The starting design is a 64-residue minibinder that lays one strand alongside a strand of its target, a translational machinery protein from Hyphomicrobiales, and rests a helix and loops on the neighbouring surface.

Target sequence: MQTQHAVAWLDHREAKVFFFDREQTEGVRLATALTHHQTHNKAGTIDGKRAQENQAFYNDIVGALQPAKEWLIVGPGSAKEELVKHIRSHHPRLEERIVGVEPADHPTEPQIVAHARKFFRAADRMLP

Starting binder sequence: HLEIEIINPGGNLAFLAAIFYPPYKNYGEEEGPFSKEDYEEILKLIFKKMSDKEREDFKKRISQ

Here is the predicted structure of the unmutated complex.
Amino acid sequence: MQTQHAVAWLDHREAKVFFFDREQTEGVRLATALTHHQTHNKAGTIDGKRAQENQAFYNDIVGALQPAKEWLIVGPGSAKEELVKHIRSHHPRLEERIVGVEPADHPTEPQIVAHARKFFRAADRMLP
Amino acid sequence: HLEIEIINPGGNLAFLAAIFYPPYKNYGEEEGPFSKEDYEEILKLIFKKMSDKEREDFKKRISQ
């Protein structure tokens, strides 16, 4: 079954992706593969390895979002902008699915979903 | 290689499974980063938590 809408909340360590229709909400949590001991190497070596690991995390988020045609991306700090840049650079055909990018300090999961439902109801009113 | 958890396992696992089912058939490999294997791994996690009733609901959802 194709789904229309998803919301992703993320910071630099984890993401929460929720899918919903009129009645139903379900979701998944994604974590970075390197949640431990990321700083033992020299800065130059760490920069290369860290860049690969951030790319893998952002790819996991894109893969989880891909069943949905329209994506709202929210979160604190720069992780949401880094995800958008990653999509633009590595998955340019998926960039058009991004319909919003908004700041969100650490909301509860019900708050994420409620906001996303309100956002998409407003967007749907503008589209047939 | 996926670090993934189900957040709402009691809500409607058939809904969640149906979401991840169609993208890996013929559409997902060229557009996005997940392979067929990645989606199958997610589905296996969901299927392990499903009741018999949810399995029947899933079959109905994907047949449409």

All structures here are computed, as is every verdict on whether binding rises, falls or holds; nothing is measured.

The binder's Glu3, Glu5 and Ile7 form backbone hydrogen bonds with target Ala31, Arg29 and Gly27, respectively. From its first helix, Phe15, Leu16, Ile19 and Phe20 gather around target Phe19, while its loop residues Pro33 and Phe34 lie against the target helix bearing Gly63. Each step alters the working design, the best one so far. Below, residues belong to the binder unless marked as the target's.

What happens with lysine in place of Pro9 and tryptophan in place of Phe15? The loop proline grazes target Glu26, and the phenylalanine lies against target Phe19, Phe20, Asp21 and Gln24 through Glu26.

Result: This is a far poorer predicted binder, with no reliable pose, and the starting design stays. Lost loop rigidity or added ring bulk could be responsible; this step alone cannot say which.

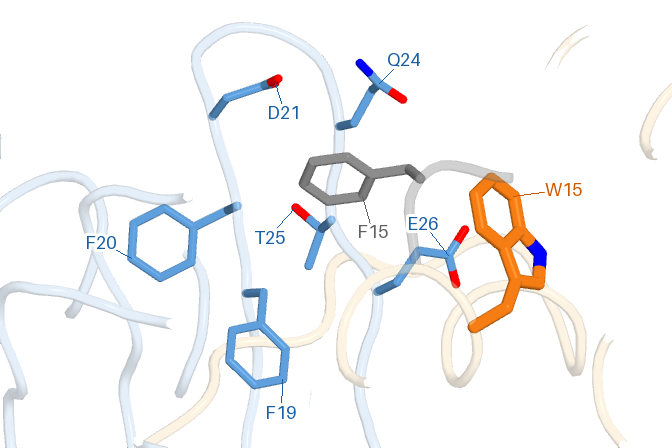
Tryptophan in place of Phe15, overlaid on the earlier pose near target Phe19 and Glu26, with the old side chain gray, the new orange and target residues blue. The close-ups each come from a single predicted structure, whose polar contacts are dashed; the discussion ignores those that don't recur across predictions.

What about glutamine in place of His1, again with tryptophan in place of Phe15? His1 has no lasting target contact, while Phe15 covers the patch around target Phe19.

Result: The pair gives a better predicted binder and becomes the working design. Gln1 stays free, and Trp15 meets the same six target residues, perhaps covering them more fully. Tyr21 gains a backbone hydrogen bond with target Met1, while Arg61 loses its bond to target Gln24. With tryptophan accepted here, lysine at position 9 looks the likelier cause of the previous drop.

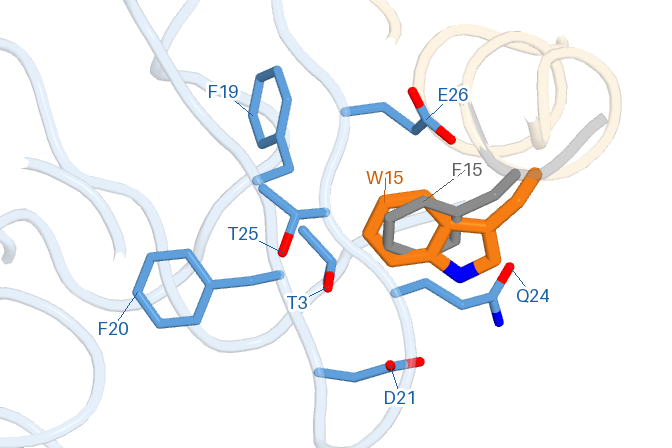
Tryptophan in place of Phe15, among target Phe19, Phe20, Asp21 and Gln24.

How does the design fare with arginine in place of Tyr27 and valine in place of Glu30? In this loop, the tyrosine rests on target Gln66 and Pro67, and the glutamate forms a salt bridge with target Arg97.

Result: It is a much poorer predicted binder and is set aside. The pose shifts, Arg27 finds no steady partner, and Val30 meets target Gln66. Ile7 and Pro9 also lose packing, suggesting that this loop influences how the whole binder sits.

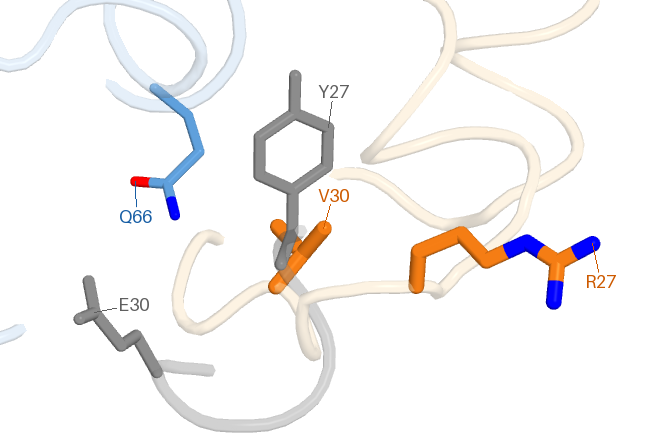
Arginine in place of Tyr27 and valine in place of Glu30 near target Gln66, with the old binder overlaid on the new pose.

What follows from aspartate in place of Glu3 and tryptophan in place of Glu5? Both positions pair with the target strand, and Glu5 also forms a salt bridge with target Arg29.

Result: A far poorer predicted binder emerges, with no dependable placement. Tryptophan cannot keep the salt bridge, and aspartate generally suits strands poorly, so either may weaken the pairing.

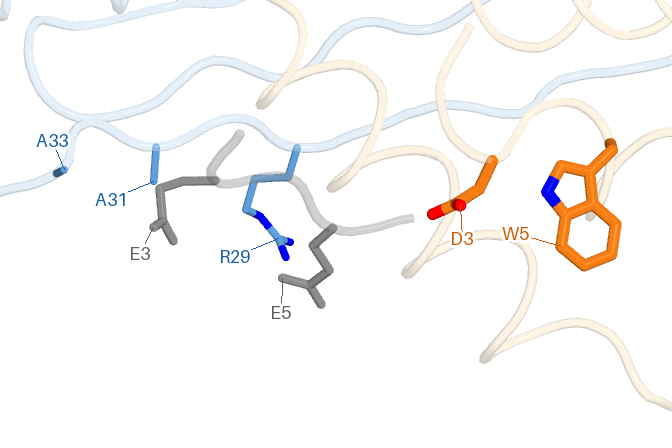
Aspartate in place of Glu3 and tryptophan in place of Glu5, overlaid on the earlier pose by target Arg29 and Ala31.

What comes of serine in place of Asn8 and alanine in place of Pro33? The loop asparagine only brushes target Glu26, whereas the proline nestles against target Asn59, Val62, Gly63 and His91.

Result: The variant is a much poorer predicted binder whose position is uncertain. Losing the proline's packing and stiffness is a plausible cause, though serine may contribute.

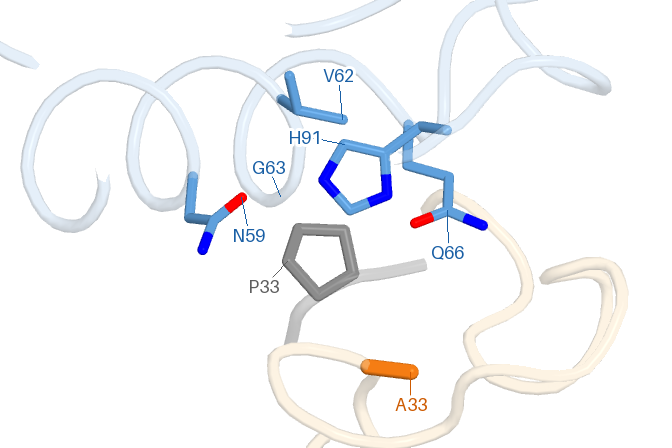
Alanine in place of Pro33, overlaid on the earlier pose by target Val62 and His91.

How about tryptophan in place of Leu16 and leucine in place of Arg61? Leu16 sits against target Phe19 and Glu26, while Arg61, in the third helix, just reaches target Gln24.

Result: This makes a far poorer predicted binder, without a trustworthy pose. Since Arg61 contributes little contact, crowding by the large ring at position 16 is a reasonable guess.

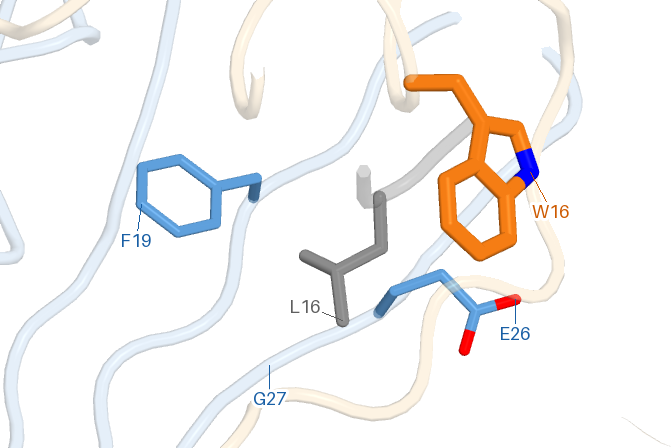
Tryptophan in place of Leu16, overlaid on the earlier pose by target Phe19 and Glu26.

What is the effect of histidine in place of Leu2 and leucine in place of Pro33? Leu2, just before the strand, leans on target Asp60, and Pro33 touches target Asn59, Val62, Gly63 and His91.

Result: The design is a poorer predicted binder and is not kept. His2 hydrogen-bonds to target Asp60 and reaches target Ala56, but Leu33 retains only target Val62 and His91. The lost fit against the helix may outweigh the gains.

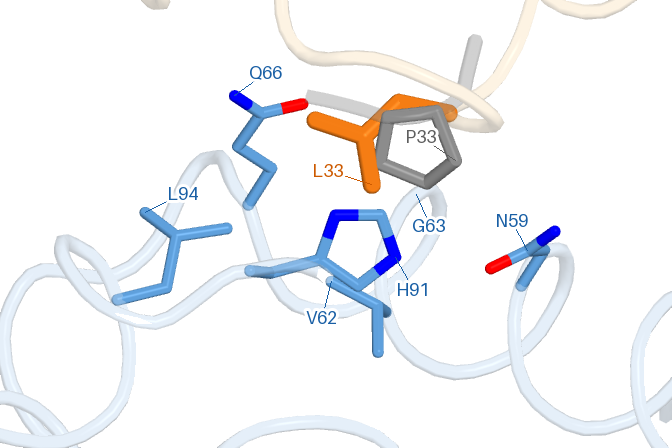
Leucine in place of Pro33, near target Asn59, Val62, Gly63 and His91.

Where do tyrosine in place of Asn8 and lysine in place of Glu30 lead? Asn8 skims target Glu26, and Glu30 pairs with target Arg97.

Result: They lead to a poorer predicted binder, although Tyr39 gains a hydrogen bond to target Gln66. Tyr8 remains peripheral and Lys30 has no stable contact. A positive charge near target Arg97 may be unfavorable, but its effect is not separated from the tyrosine's.

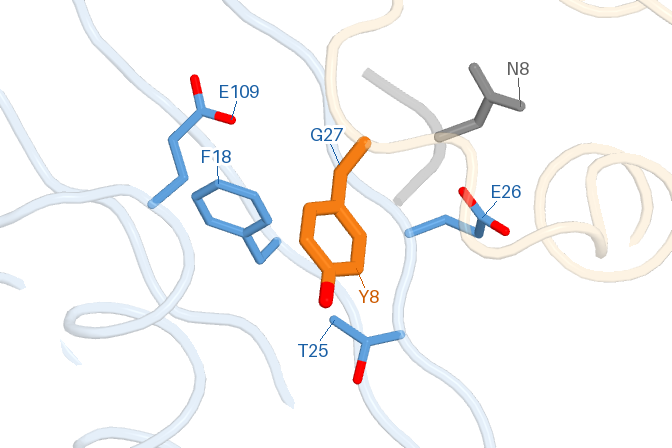
Tyrosine in place of Asn8, near target Thr25 and Glu26.

What if the binder has lysine in place of Asn8 and aspartate in place of Leu16? Asn8 hardly meets target Glu26, while Leu16 presses on both that residue and target Phe19.

Result: It is a far poorer predicted binder and cannot be placed with confidence. Aspartate would remove hydrophobic cover and bring a negative charge beside target Glu26, both plausible penalties.

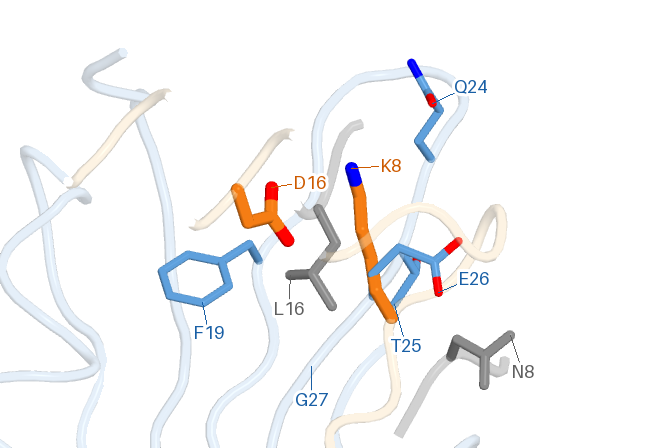
Lysine in place of Asn8 and aspartate in place of Leu16, overlaid on the earlier pose by target Phe19 and Glu26.

How do serine in place of Ile7 and glutamate in place of Pro33 perform? Ile7 contacts target Phe18, Gly27 through Arg29, and Glu109; Pro33 sits by target Val62 and His91.

Result: Together they give a much poorer predicted binder with no settled pose. Two well-packed nonpolar side chains turn polar at once, and either loss might suffice.

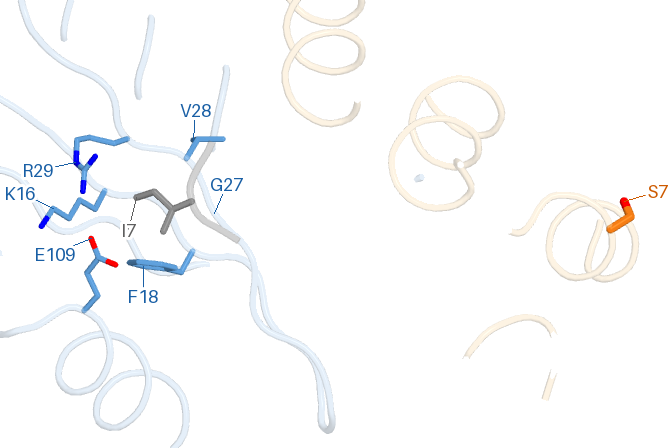
Serine in place of Ile7, overlaid on the earlier pose by target Phe18 and Val28.

What about glutamine in place of Glu5 and leucine in place of Tyr39? Glu5 pairs with target Arg29, and Tyr39, in the second helix, hydrogen-bonds to the backbone of target Gly63.

Result: The outcome is a far poorer predicted binder, lacking a credible pose. Glutamine has no charge and leucine no hydroxyl, so two polar attachments probably suffer together.

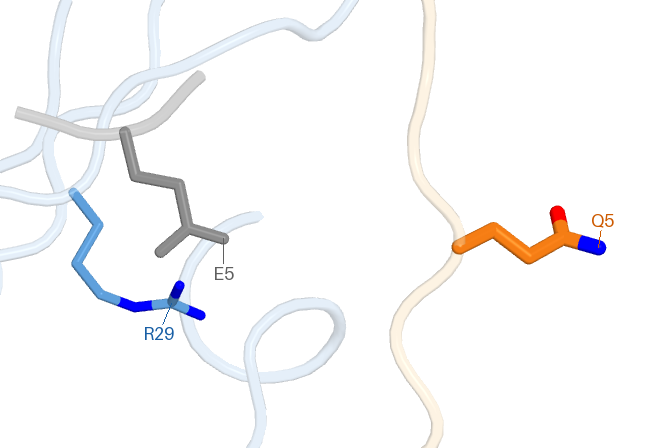
Glutamine in place of Glu5, overlaid on the earlier pose by target Arg29.

What happens with glutamine in place of Gly10 and phenylalanine in place of Ala18? Through their backbones, the loop glycine bonds to target Thr25 and Glu26, and the helical alanine to target Met1.

Result: This is a much poorer predicted binder, and its placement is unresolved. The loop may need glycine's conformational freedom, or the new ring may crowd its surroundings.

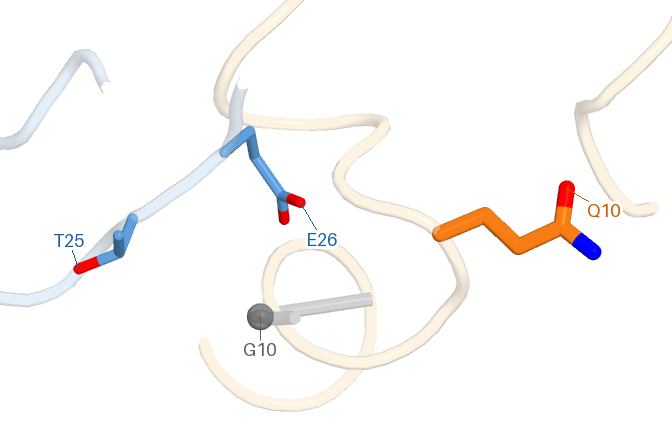
Glutamine in place of Gly10, overlaid on the earlier pose by target Thr25 and Glu26.

What follows from threonine in place of Ile7 and asparagine in place of Gly11? Ile7 lies across target Phe18 and the paired strand, while the loop backbone at Gly11 bonds to target Glu26.

Result: The pair yields a far poorer predicted binder with no reliable pose. Threonine keeps isoleucine's branching but offers less nonpolar surface, and asparagine may disturb the turn.

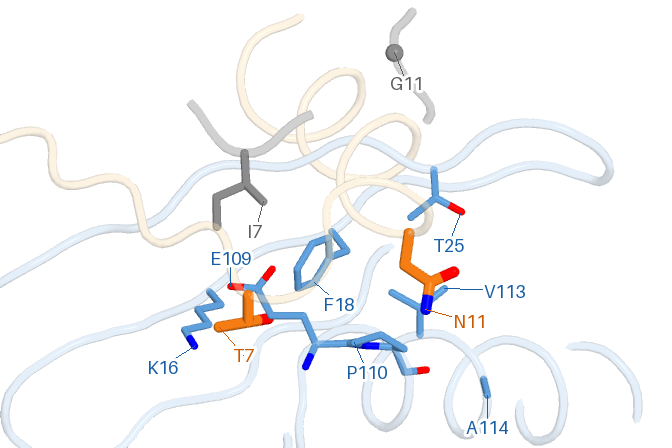
Threonine in place of Ile7 and asparagine in place of Gly11, overlaid on the earlier pose by target Phe18, Thr25 and Glu109.

How does the design respond to arginine in place of Gly11 and leucine in place of Tyr27? Gly11 bonds to target Glu26, and Tyr27 lies on target Gln66 and Pro67.

Result: It becomes a much poorer predicted binder, with no convincing placement. Every variant replacing Gly10 or Gly11 so far does badly, hinting at a tight turn, though each carries a second substitution.

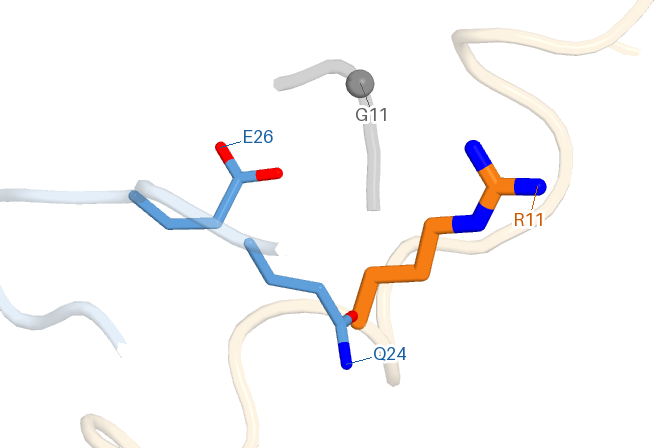
Arginine in place of Gly11, overlaid on the earlier pose by target Gln24 and Glu26.

What comes of lysine in place of Glu3 and glutamate in place of Pro22? Glu3 shares a backbone hydrogen bond with target Ala31, and Pro22, in the first helix, grazes target Met1.

Result: This better predicted binder becomes the working design. Lys3 keeps the backbone bond and lies against target Ala31 and Ala33, while Glu22 touches target Met1 and bonds to its backbone. Ile19 and Phe20 gain packing and Glu31 gains a backbone bond to target Gln66, although Ala18 and Tyr21 lose their bonds to target Met1 and Tyr27 leaves target Gln66. Lysine's long carbon chain may suit the alanines and glutamate the target's amino terminus, but neither can be credited alone.

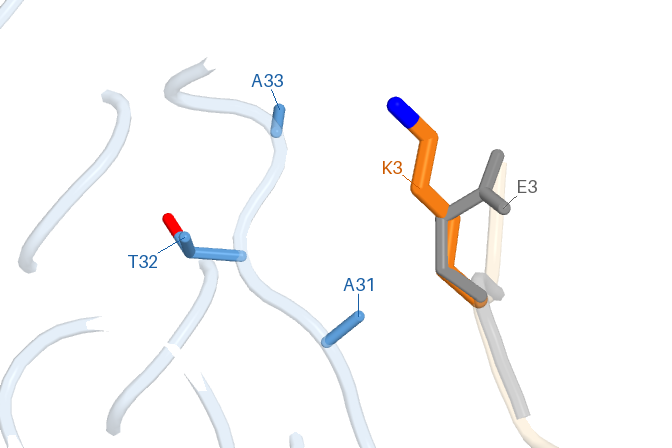
Lysine in place of Glu3, beside target Ala31, Thr32 and Ala33.

What is the effect of leucine in place of Ala18 and alanine in place of Glu30? Ala18 now only brushes target Met1, and Glu30 still pairs with target Arg97.

Result: The variant is a comparable predicted binder, so the working design stays. Leu18 rests on target Met1, Ala30 skims target Gln66, and Glu31 meets target Arg93. Either the salt bridge is dispensable or the new packing offsets its loss.

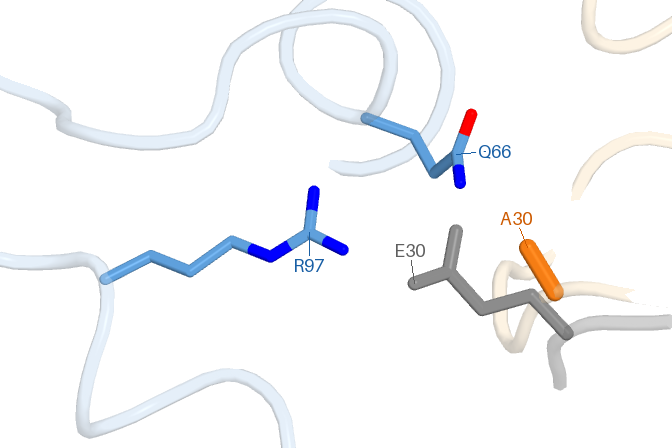
Alanine in place of Glu30, near target Gln66 and Arg97.

Where do aspartate in place of Leu16 and serine in place of Glu31 lead? Leu16 covers target Phe19 and Glu26, and the loop residue Glu31 has its backbone bond to target Gln66.

Result: They produce a far poorer predicted binder in a shifted pose. Asp16 lands on target Leu30, Ser31 makes only glancing contacts, and Lys3 and Ile4 lose contacts with the target strand. This second drop with aspartate suggests that position 16 needs a nonpolar side chain.

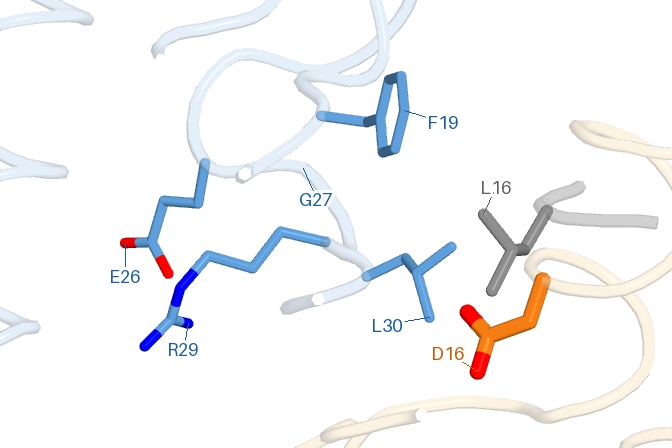
Aspartate in place of Leu16, with target Phe19, Glu26 and Leu30.

How about glutamine in place of Glu5 and tyrosine in place of Pro9? Glu5 holds its salt bridge with target Arg29, and Pro9 now rests on target Phe18 and Thr25.

Result: This is a poorer predicted binder and is dropped. Gln5 keeps the backbone pairing but trades the salt bridge for a hydrogen bond. Tyr9 reaches target Glu109, Pro110 and Val113, while Gly10 and Asn12 lose bonds to target Thr25 and Gln24, respectively. The extra packing apparently cannot repay the lost charge pairing and loop bonds.

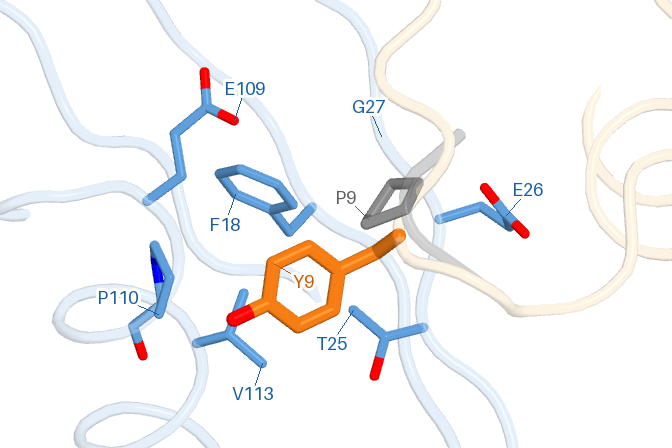
Tyrosine in place of Pro9, near target Thr25, Glu109, Pro110 and Val113.

The best design overall carries glutamine in place of His1, lysine in place of Glu3, tryptophan in place of Phe15 and glutamate in place of Pro22. It is a far better predicted binder than the start, with a confidently modelled interface.

Final binder sequence: QLKIEIINPGGNLAWLAAIFYEPYKNYGEEEGPFSKEDYEEILKLIFKKMSDKEREDFKKRISQ

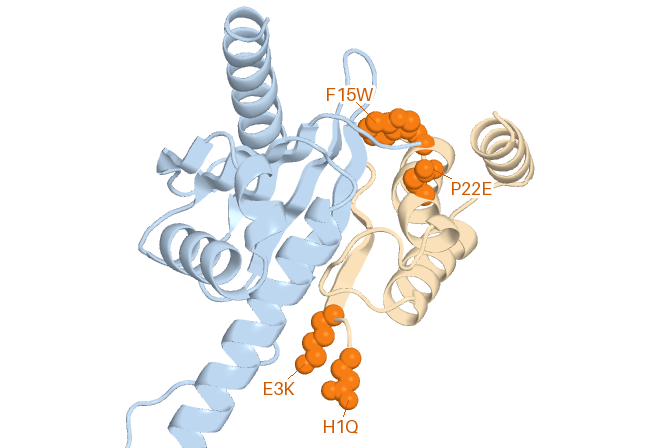
The whole final complex, with the target pale blue, the binder pale orange and side chains that differ from the start as orange spheres.

Because substitutions come in pairs, lessons about single positions are inferences. The predictions favor a binder strand paired with target Gly27 through Ala31, carrying lysine at position 3, glutamate at 5 for target Arg29, and hydrophobic isoleucine at 7. They favor a compact Pro9, Gly10, Gly11 turn beside target Thr25 and Glu26, then a nonpolar helix face of Trp15, Leu16, Ile19 and Phe20 around target Phe19. Glu22 at the target's amino terminus and Pro33 and Phe34 against its helix complete the modelled fit, while positions 18 and 30 show some latitude. The predictions argue against charge or extra bulk at 16, polar side chains at 7, removing the charge at 5, and replacing Pro9, Gly10, Gly11 or Pro33, even when the new side chain reaches more of the target.